Stepwise changes to a minibinder against a CSD domain-containing protein

The target was a CSD domain-containing protein from Anaerolineae.

Target sequence: MNTDQPGFADKMLQCKECGAQFIFTVTEQREMAEGDQPVSDPELCPNCRQKGPTTTVASGRQRGQVKWFSRQRGYGFIIVEDSREEIFVHRTDLEGVYSLEEGQEVEFEIETTPKGPEAVRVSLLGAGAQPETE

Starting minibinder: PSADAYYAEMMRLIDETDAESGVSDEALRDTFHLYANRVARGEDGEVVLAGFRRRLEVLKANS

Here is the predicted structure of the unmutated complex.
């Protein structure tokens, strides 16, 4: 951490989108001050800022870990590895399996729906192999 | 409580609603999806849960 202090200091903030804590660095504060706008604390962490304010839709494959899944109901949530975002999954979007178990690693794509983002084309990591105990 | 606690309570309410009424699996799933996303995005879990309860009551009344 560089504590060079031309009037700024690193701040610990909390992302309003994902809830993760992050550091608002001296460098970022300095760059904001060089703009035409007042320096203010950002509301979103770097990951959410880079991905856009409301969308989790991304082209290509995403990786994540099953947070929980109800076999009875056929849906649950996945934690996206890179963003730490939690995303809904339903069994009709699974490939190669009928259900998921907490802790399984998965690959998937994200689609936006009127109810929010959803994981689709979900497969277990390991080239389609059945999950193994870790 | 953490987000996990809110998800767990929502699932309990889903199970209770299913047992008490004829609300379809699809309606229960869609309602969970919509409200759980709000918790996932960091909205106040108590506010979300209150709305979730009210939505389930509406669904039961219409089932």

All structures and binding outcomes described here were computed predictions, and none was measured experimentally.

The first step, D4L+H33E+A36V, came out behind the starting design in the prediction. On the binder's first helix, leucine gave up the salt bridge from D4 to the target's K67. On the second, E33 lost the histidine's hydrogen bond to the backbone of target P117 and brought a negative charge near target E118. V36 still rested against target F77. Either electrostatic change could have hurt, and the start remained the baseline.

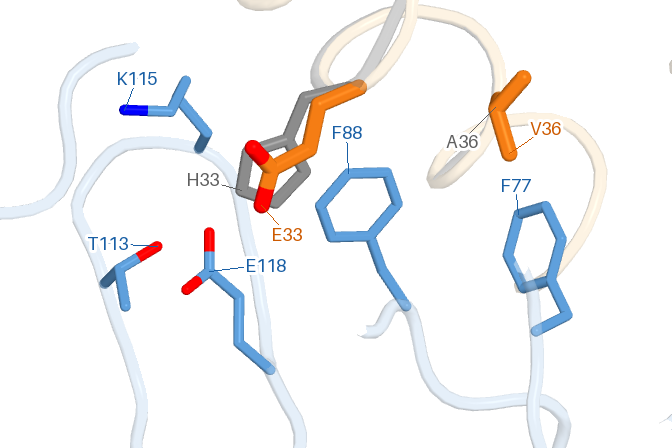
H33E and A36V near target F77, F88, K115 and E118, with old side chains in gray, new ones in orange and target residues in blue. The close-ups each come from a single predicted structure, whose polar contacts are dashed; the description keeps to bonds found in a majority of the models.

Step two, R29W+F32R, was strongly disfavored by the calculation. In the baseline, these second-helix residues covered an aromatic patch on the target, R29 lying against Y75 and H90, and F32 among W68, Y75, F77 and F88. The variant could not be placed reliably, so its contacts were unknown, but pushing a charge into the phenylalanine's nonpolar site was a plausible cause.

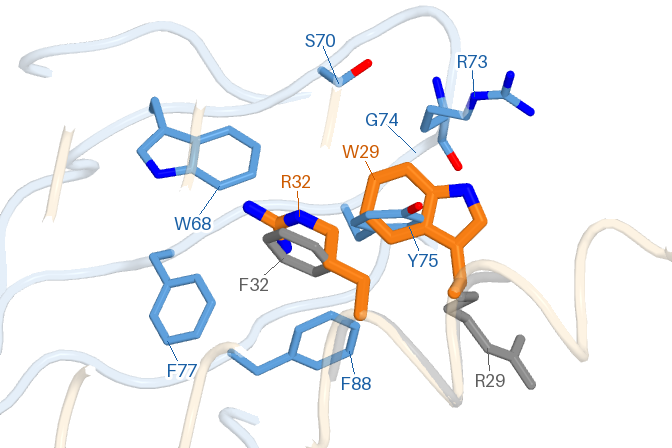
R29W and F32R, overlaid on the earlier pose, with target W68, Y75, F77 and F88.

With L28Q+F32Q in step three, predicted affinity was much lower, and again no dependable binding mode emerged. Binder L28 had only grazed target R73 and Y75, though it may have helped hold the helices together. Both this variant and the last made position 32 polar, which suggested that the target's rings needed a hydrophobic partner.

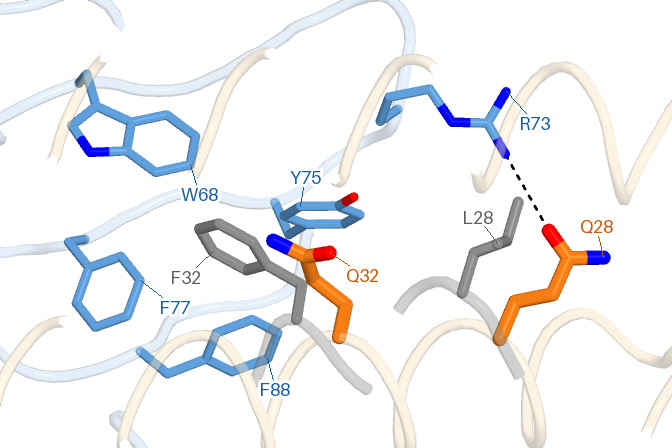
L28Q and F32Q beside target W68, R73, Y75, F77 and F88.

Step four, Y7I+R41K, left the prediction essentially level and was not kept. On the first helix, isoleucine preserved the contact with target W68 but had no hydroxyl to bond with target E86. Binder K41 brushed target P117, and binder N37 gained contact with target G116. Either the hydrogen bond mattered little or these small gains offset it.

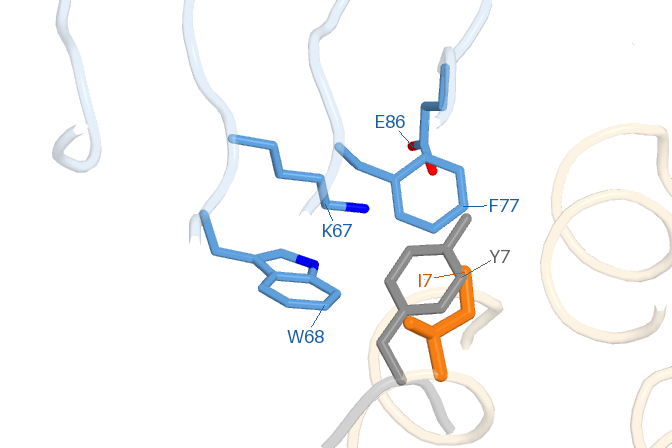
Y7I with target K67, W68, F77 and E86.

Step five introduced A3K+H33M+R54M and came out ahead in the prediction. M33 gave up the hydrogen bond to target P117 but stayed against F88 and K115 and reached E118, a surface that a flexible, uncharged side chain could plausibly follow well. Binder K3 lay at the fringe of target K67 and E86, binder Y7 picked up target F77, and M54, on the third helix, had no lasting contact with the target. No swap could be credited alone, and all three entered the baseline.

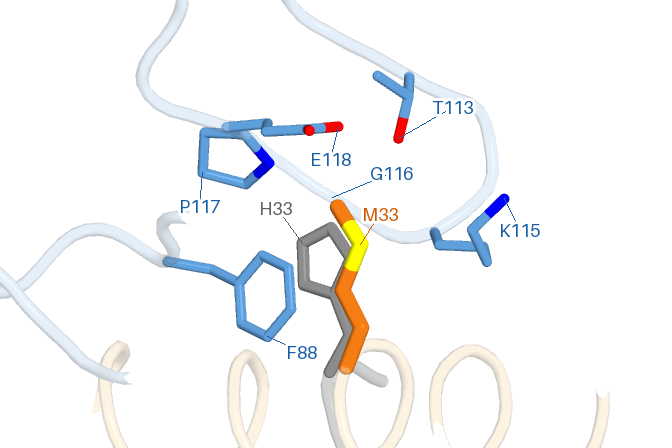
H33M among target F88, K115, P117 and E118.

The sixth step, D25E+L34Y, was favored by the calculation and became the new baseline. Both swaps lay on the second helix. Tyrosine took over the leucine's contact with target K115, perhaps offering the lysine's long aliphatic chain a broader surface. E25, however, only skimmed target R73, where D25 had formed a salt bridge, so the contacts did not clearly explain the gain.

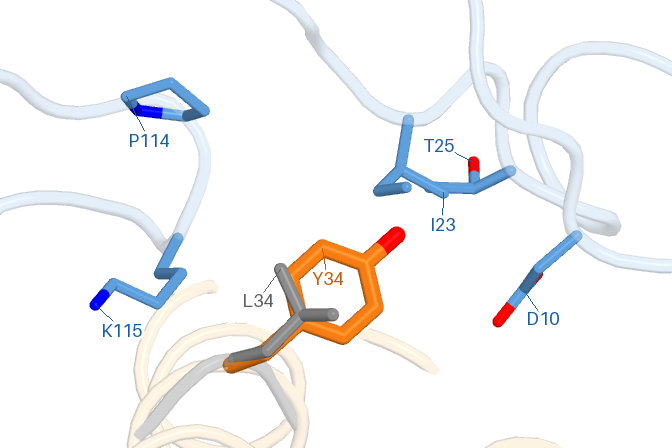
L34Y beside target P114 and K115.

D4Y+N37F, the seventh step, fell far behind that baseline in the prediction. Y4 leaned on target K67 and W68 in place of the salt bridge to K67. F37 lay over target G116 and P117 but could not reproduce the asparagine's hydrogen bonds to the backbone of K115 and P117. The binder moved on the target, as might be expected after losing polar anchors on both helices.

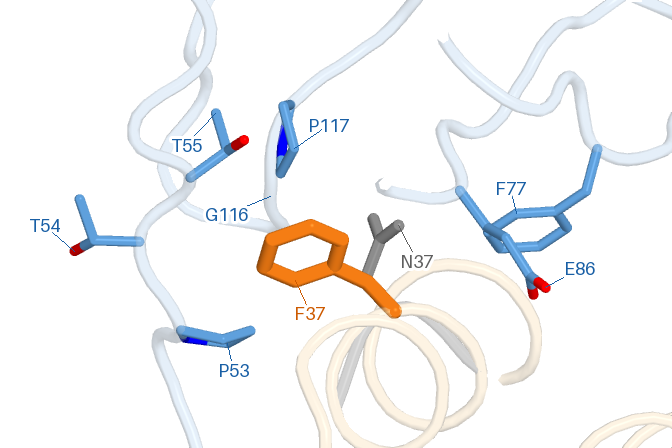
N37F with target F77, E86, G116 and P117.

In step eight, D18W+E25Y+M33I was computed to be very unfavorable. W18 lost hold of target R73, which the aspartate had paired with, while Y25 hydrogen-bonded to the R73 backbone and to target H90. The branched I33 retained target F88 and K115 but not E118. The binder also slid, taking its M11 off target Y75. The new hydrogen bonds apparently could not repay these losses.

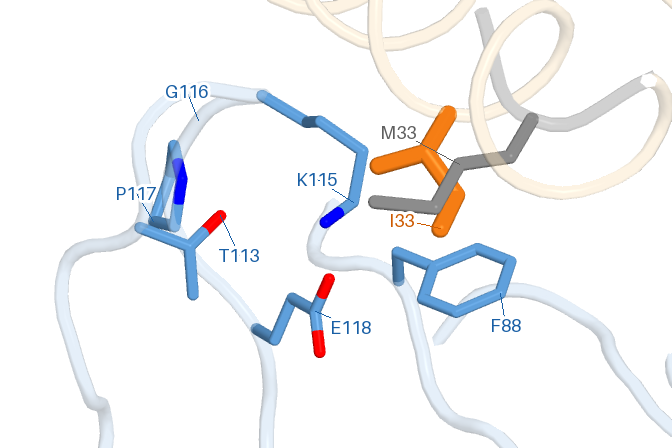
M33I near target F88, K115 and E118.

Step nine, Y7W+L28E+A36V, gave a much lower predicted affinity. W7 still met target F77 and E86 but without the hydrogen bond, V36 stayed on F77, and E28 made only glancing contact with target R73. The binder settled differently, and its K3 gained a salt bridge to E86. Crowding around F77, or a charge at the formerly hydrophobic position 28, may have been responsible.

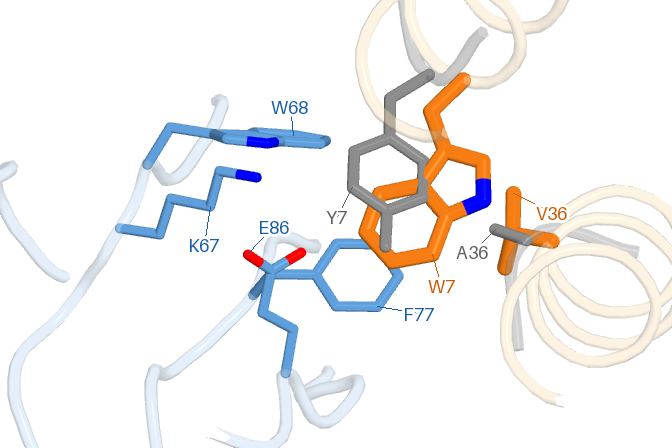
Y7W and A36V with target K67, W68, F77 and E86.

The tenth step combined I14V+D18E+M33Y, which the calculation heavily disfavored. Binder V14 and E18 fitted less closely against target R73, although E18 kept the salt bridge. Y33 added hydrogen bonds to the target backbone at G116 and P117, yet binder F32 lost target F88 and binder Y7 lost target F77. Close nonpolar packing seemed to be worth more here than extra polar bonds.

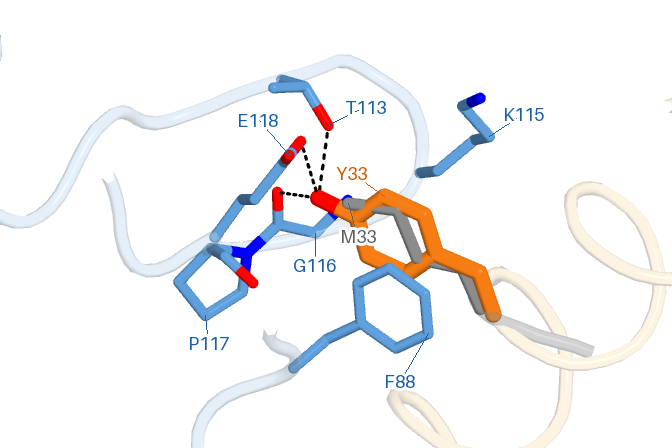
M33Y beside target F88, K115, G116 and P117.

At step eleven, D4R+E43D came out far behind in the prediction. Reversing the charge at binder position 4 removed the salt bridge to target K67, and the arginine paired with target E102 instead. The loop swap, E43D, lost just a faint contact with target T27, making the charge reversal the likelier cause.

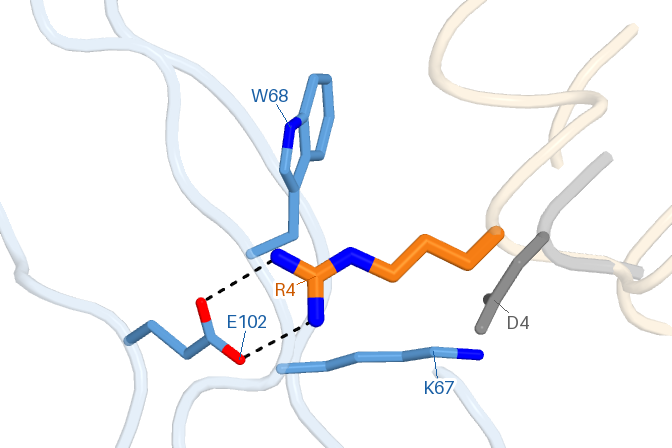
D4R with target K67, W68 and E102.

For D4S+E25H, in step twelve, predicted affinity dropped sharply. The short, neutral S4 scarcely reached target K67, while H25 was as marginal against target R73 as the glutamate had been. The clearest change was again the missing salt bridge to K67, although position 4 was never changed on its own.

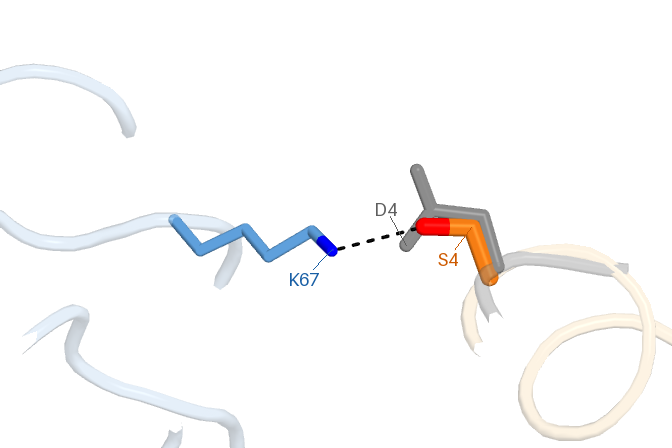
D4S next to target K67.

Step thirteen, M11G+A40Q, was computed to be highly unfavorable. M11 had reached from the first helix to target W68, R73 and Y75, whereas glycine offered only a backbone hydrogen bond to R73. Q40 came against target E86, the binder changed position, and its Y7 lost both target F77 and the bond to E86. Glycine probably left a gap over the aromatic patch and may also have loosened the helix.

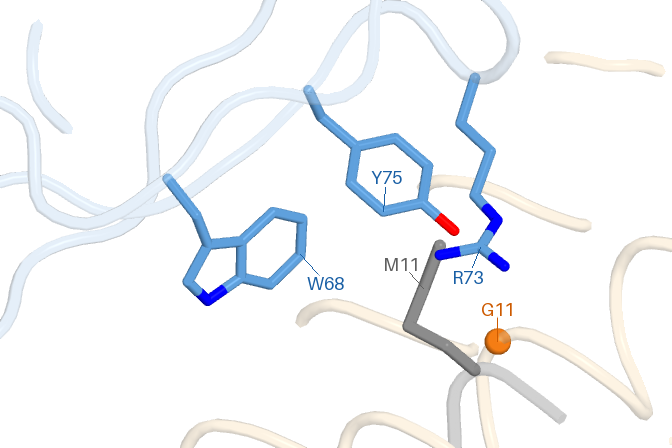
M11G with target W68, R73 and Y75.

Step fourteen made the swaps E25D+R29K+N37Q, and predicted affinity was lower. D25 recovered the salt bridge to target R73, and K29 added target F88 to its contacts with Y75 and H90. Q37 spread over target F77, F88 and P117, keeping the backbone bond to P117 but not to K115, and binder Y34 also left K115. That loosening may have mattered, but with so many gains the contacts gave no clear explanation.

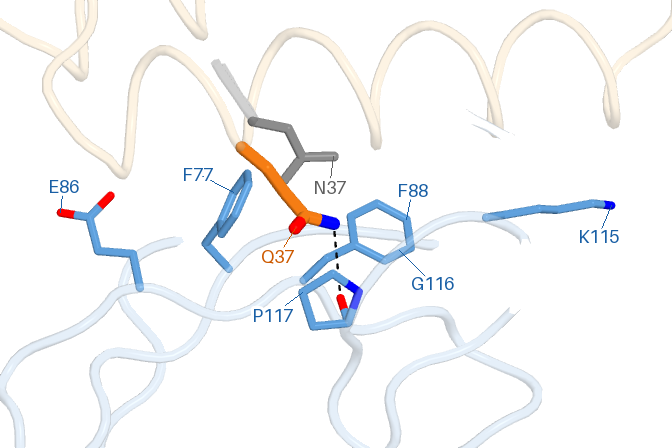
N37Q among target F77, F88, K115 and P117.

In the fifteenth step, R29I+F32M was disfavored by the calculation. I29 kept the arginine's target partners, Y75 and H90, but M32 held only Y75 and gave up W68, F77 and F88. Thinner coverage of the aromatic patch was a reasonable explanation, and the penalty was milder than in the variants with arginine or glutamine at position 32.

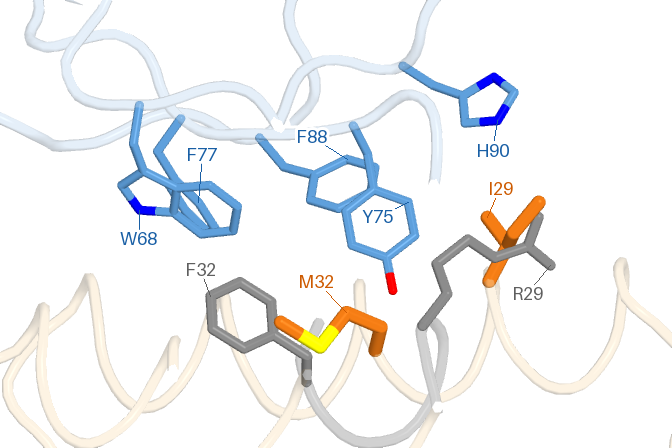
R29I and F32M against target W68, Y75, F77, F88 and H90.

Step sixteen, F32M+A36G, came out ahead in the prediction, and both swaps joined the baseline. This time M32 met target W68 as well as Y75, while G36 had little contact with target F77. Elsewhere, binder Y7, M33 and A40 gained contacts with target K67, T113 and E86, respectively. Removing the alanine's methyl group may have let the helix settle closer. Since the previous step also contained F32M, the difference lay in adding G36, retaining R29, or both.

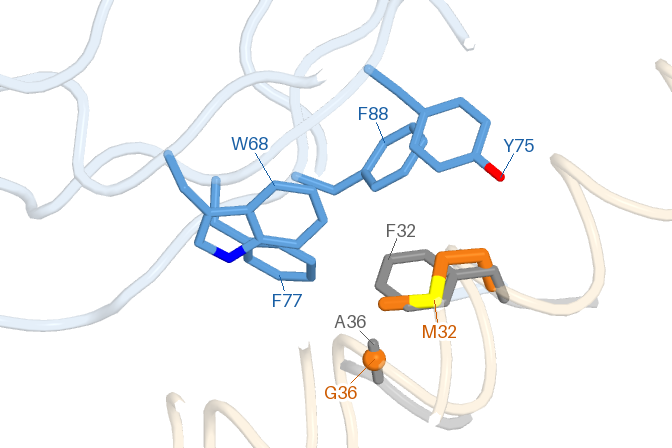
F32M and A36G with target W68, Y75, F77 and F88.

M11K+R29K, step seventeen, had lower predicted affinity than this new baseline. K29 maintained the contacts with target Y75 and H90, but K11 retained only target W68, losing R73 and Y75. A lysine would be expected to avoid the positive R73, alongside which the neutral methionine could lie comfortably.

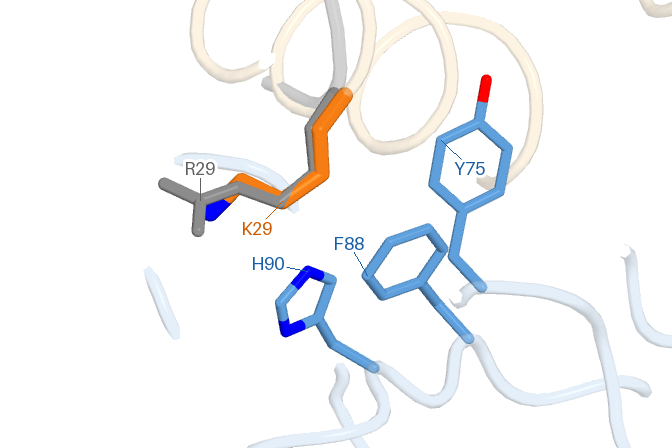
R29K near target Y75, F88 and H90.

Step eighteen, D15H+D18T+A40I, was strongly disfavored in the calculation. Both first-helix aspartates had formed salt bridges with target R73. In their place, H15 hydrogen-bonded to target Q72 and T18 to R73. I40 kept target F77 and E86, but the binder was displaced. Its R29 gained target F88 and its D30 paired with K115, while its M33 lost T113 and its N37 lost the bond to P117. Removing the acids probably hurt, and added bulk at position 40 may have contributed.

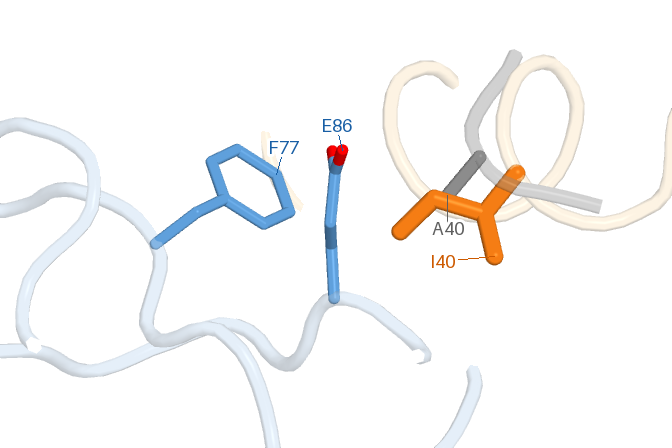
A40I beside target F77 and E86.

In step nineteen, D15N+E25Q+M32N finished far behind in the prediction. Binder D15 and E25 both formed salt bridges with target R73 in this baseline, and their amide replacements made only hydrogen bonds to it. N32 touched and hydrogen-bonded to target Y75 but lost W68. Charge pairing and hydrophobic cover diminished together, so either could have accounted for the result.

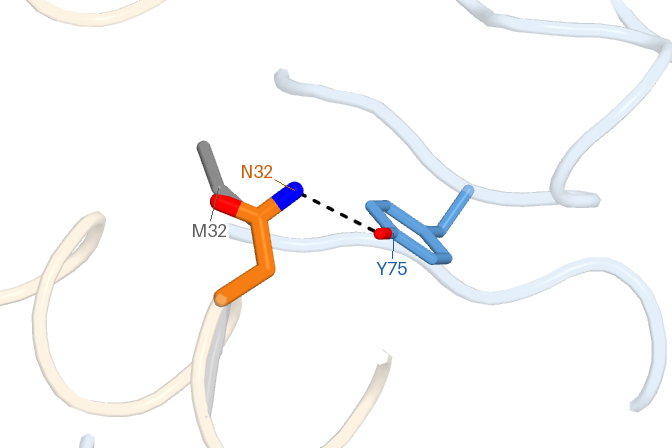
M32N next to target Y75.

The best design overall was the baseline from step sixteen, carrying A3K+D25E+F32M+H33M+L34Y+A36G+R54M. Its predicted affinity was far higher than that of the start, and its interface was modelled with confidence.

Final sequence: PSKDAYYAEMMRLIDETDAESGVSEEALRDTMMYYGNRVARGEDGEVVLAGFRMRLEVLKANS

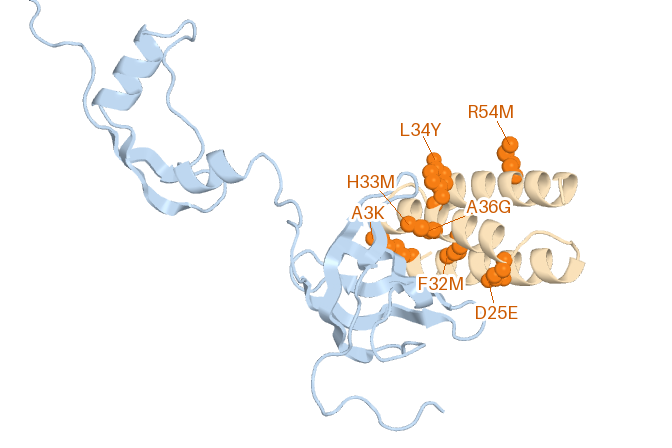
The final complex, with the target in pale blue, the binder in pale orange and side chains that differ from the start as orange spheres.

Taken together, the predictions favored a binder that covered the target's W68, Y75, F77 and F88 with largely nonpolar side chains, here Y7, M11, M32 and M33. Isoleucine appeared tolerable at binder position 7. Position 32 suited phenylalanine, or methionine in the company of G36 and R29, the latter lying on target Y75 and H90. Small residues at binder positions 36 and 40 seemed to leave room near target F77.

Around that patch, the calculation favored acids facing the target's basic residues, with binder D4 at K67 and binder D15, D18 and E25 around R73. Along the target's K115 to P117 stretch, it favored binder Y34 against the lysine and N37 bonded to the backbone. Because the swaps always came in groups, these assignments remained inferences. The changes to avoid, by these predictions, were removing the acids at 4, 15 or 18, making position 32 polar, putting glycine or lysine at 11, and enlarging 36, 37 or 40. New hydrogen bonds did not rescue designs that had lost packing or salt bridges.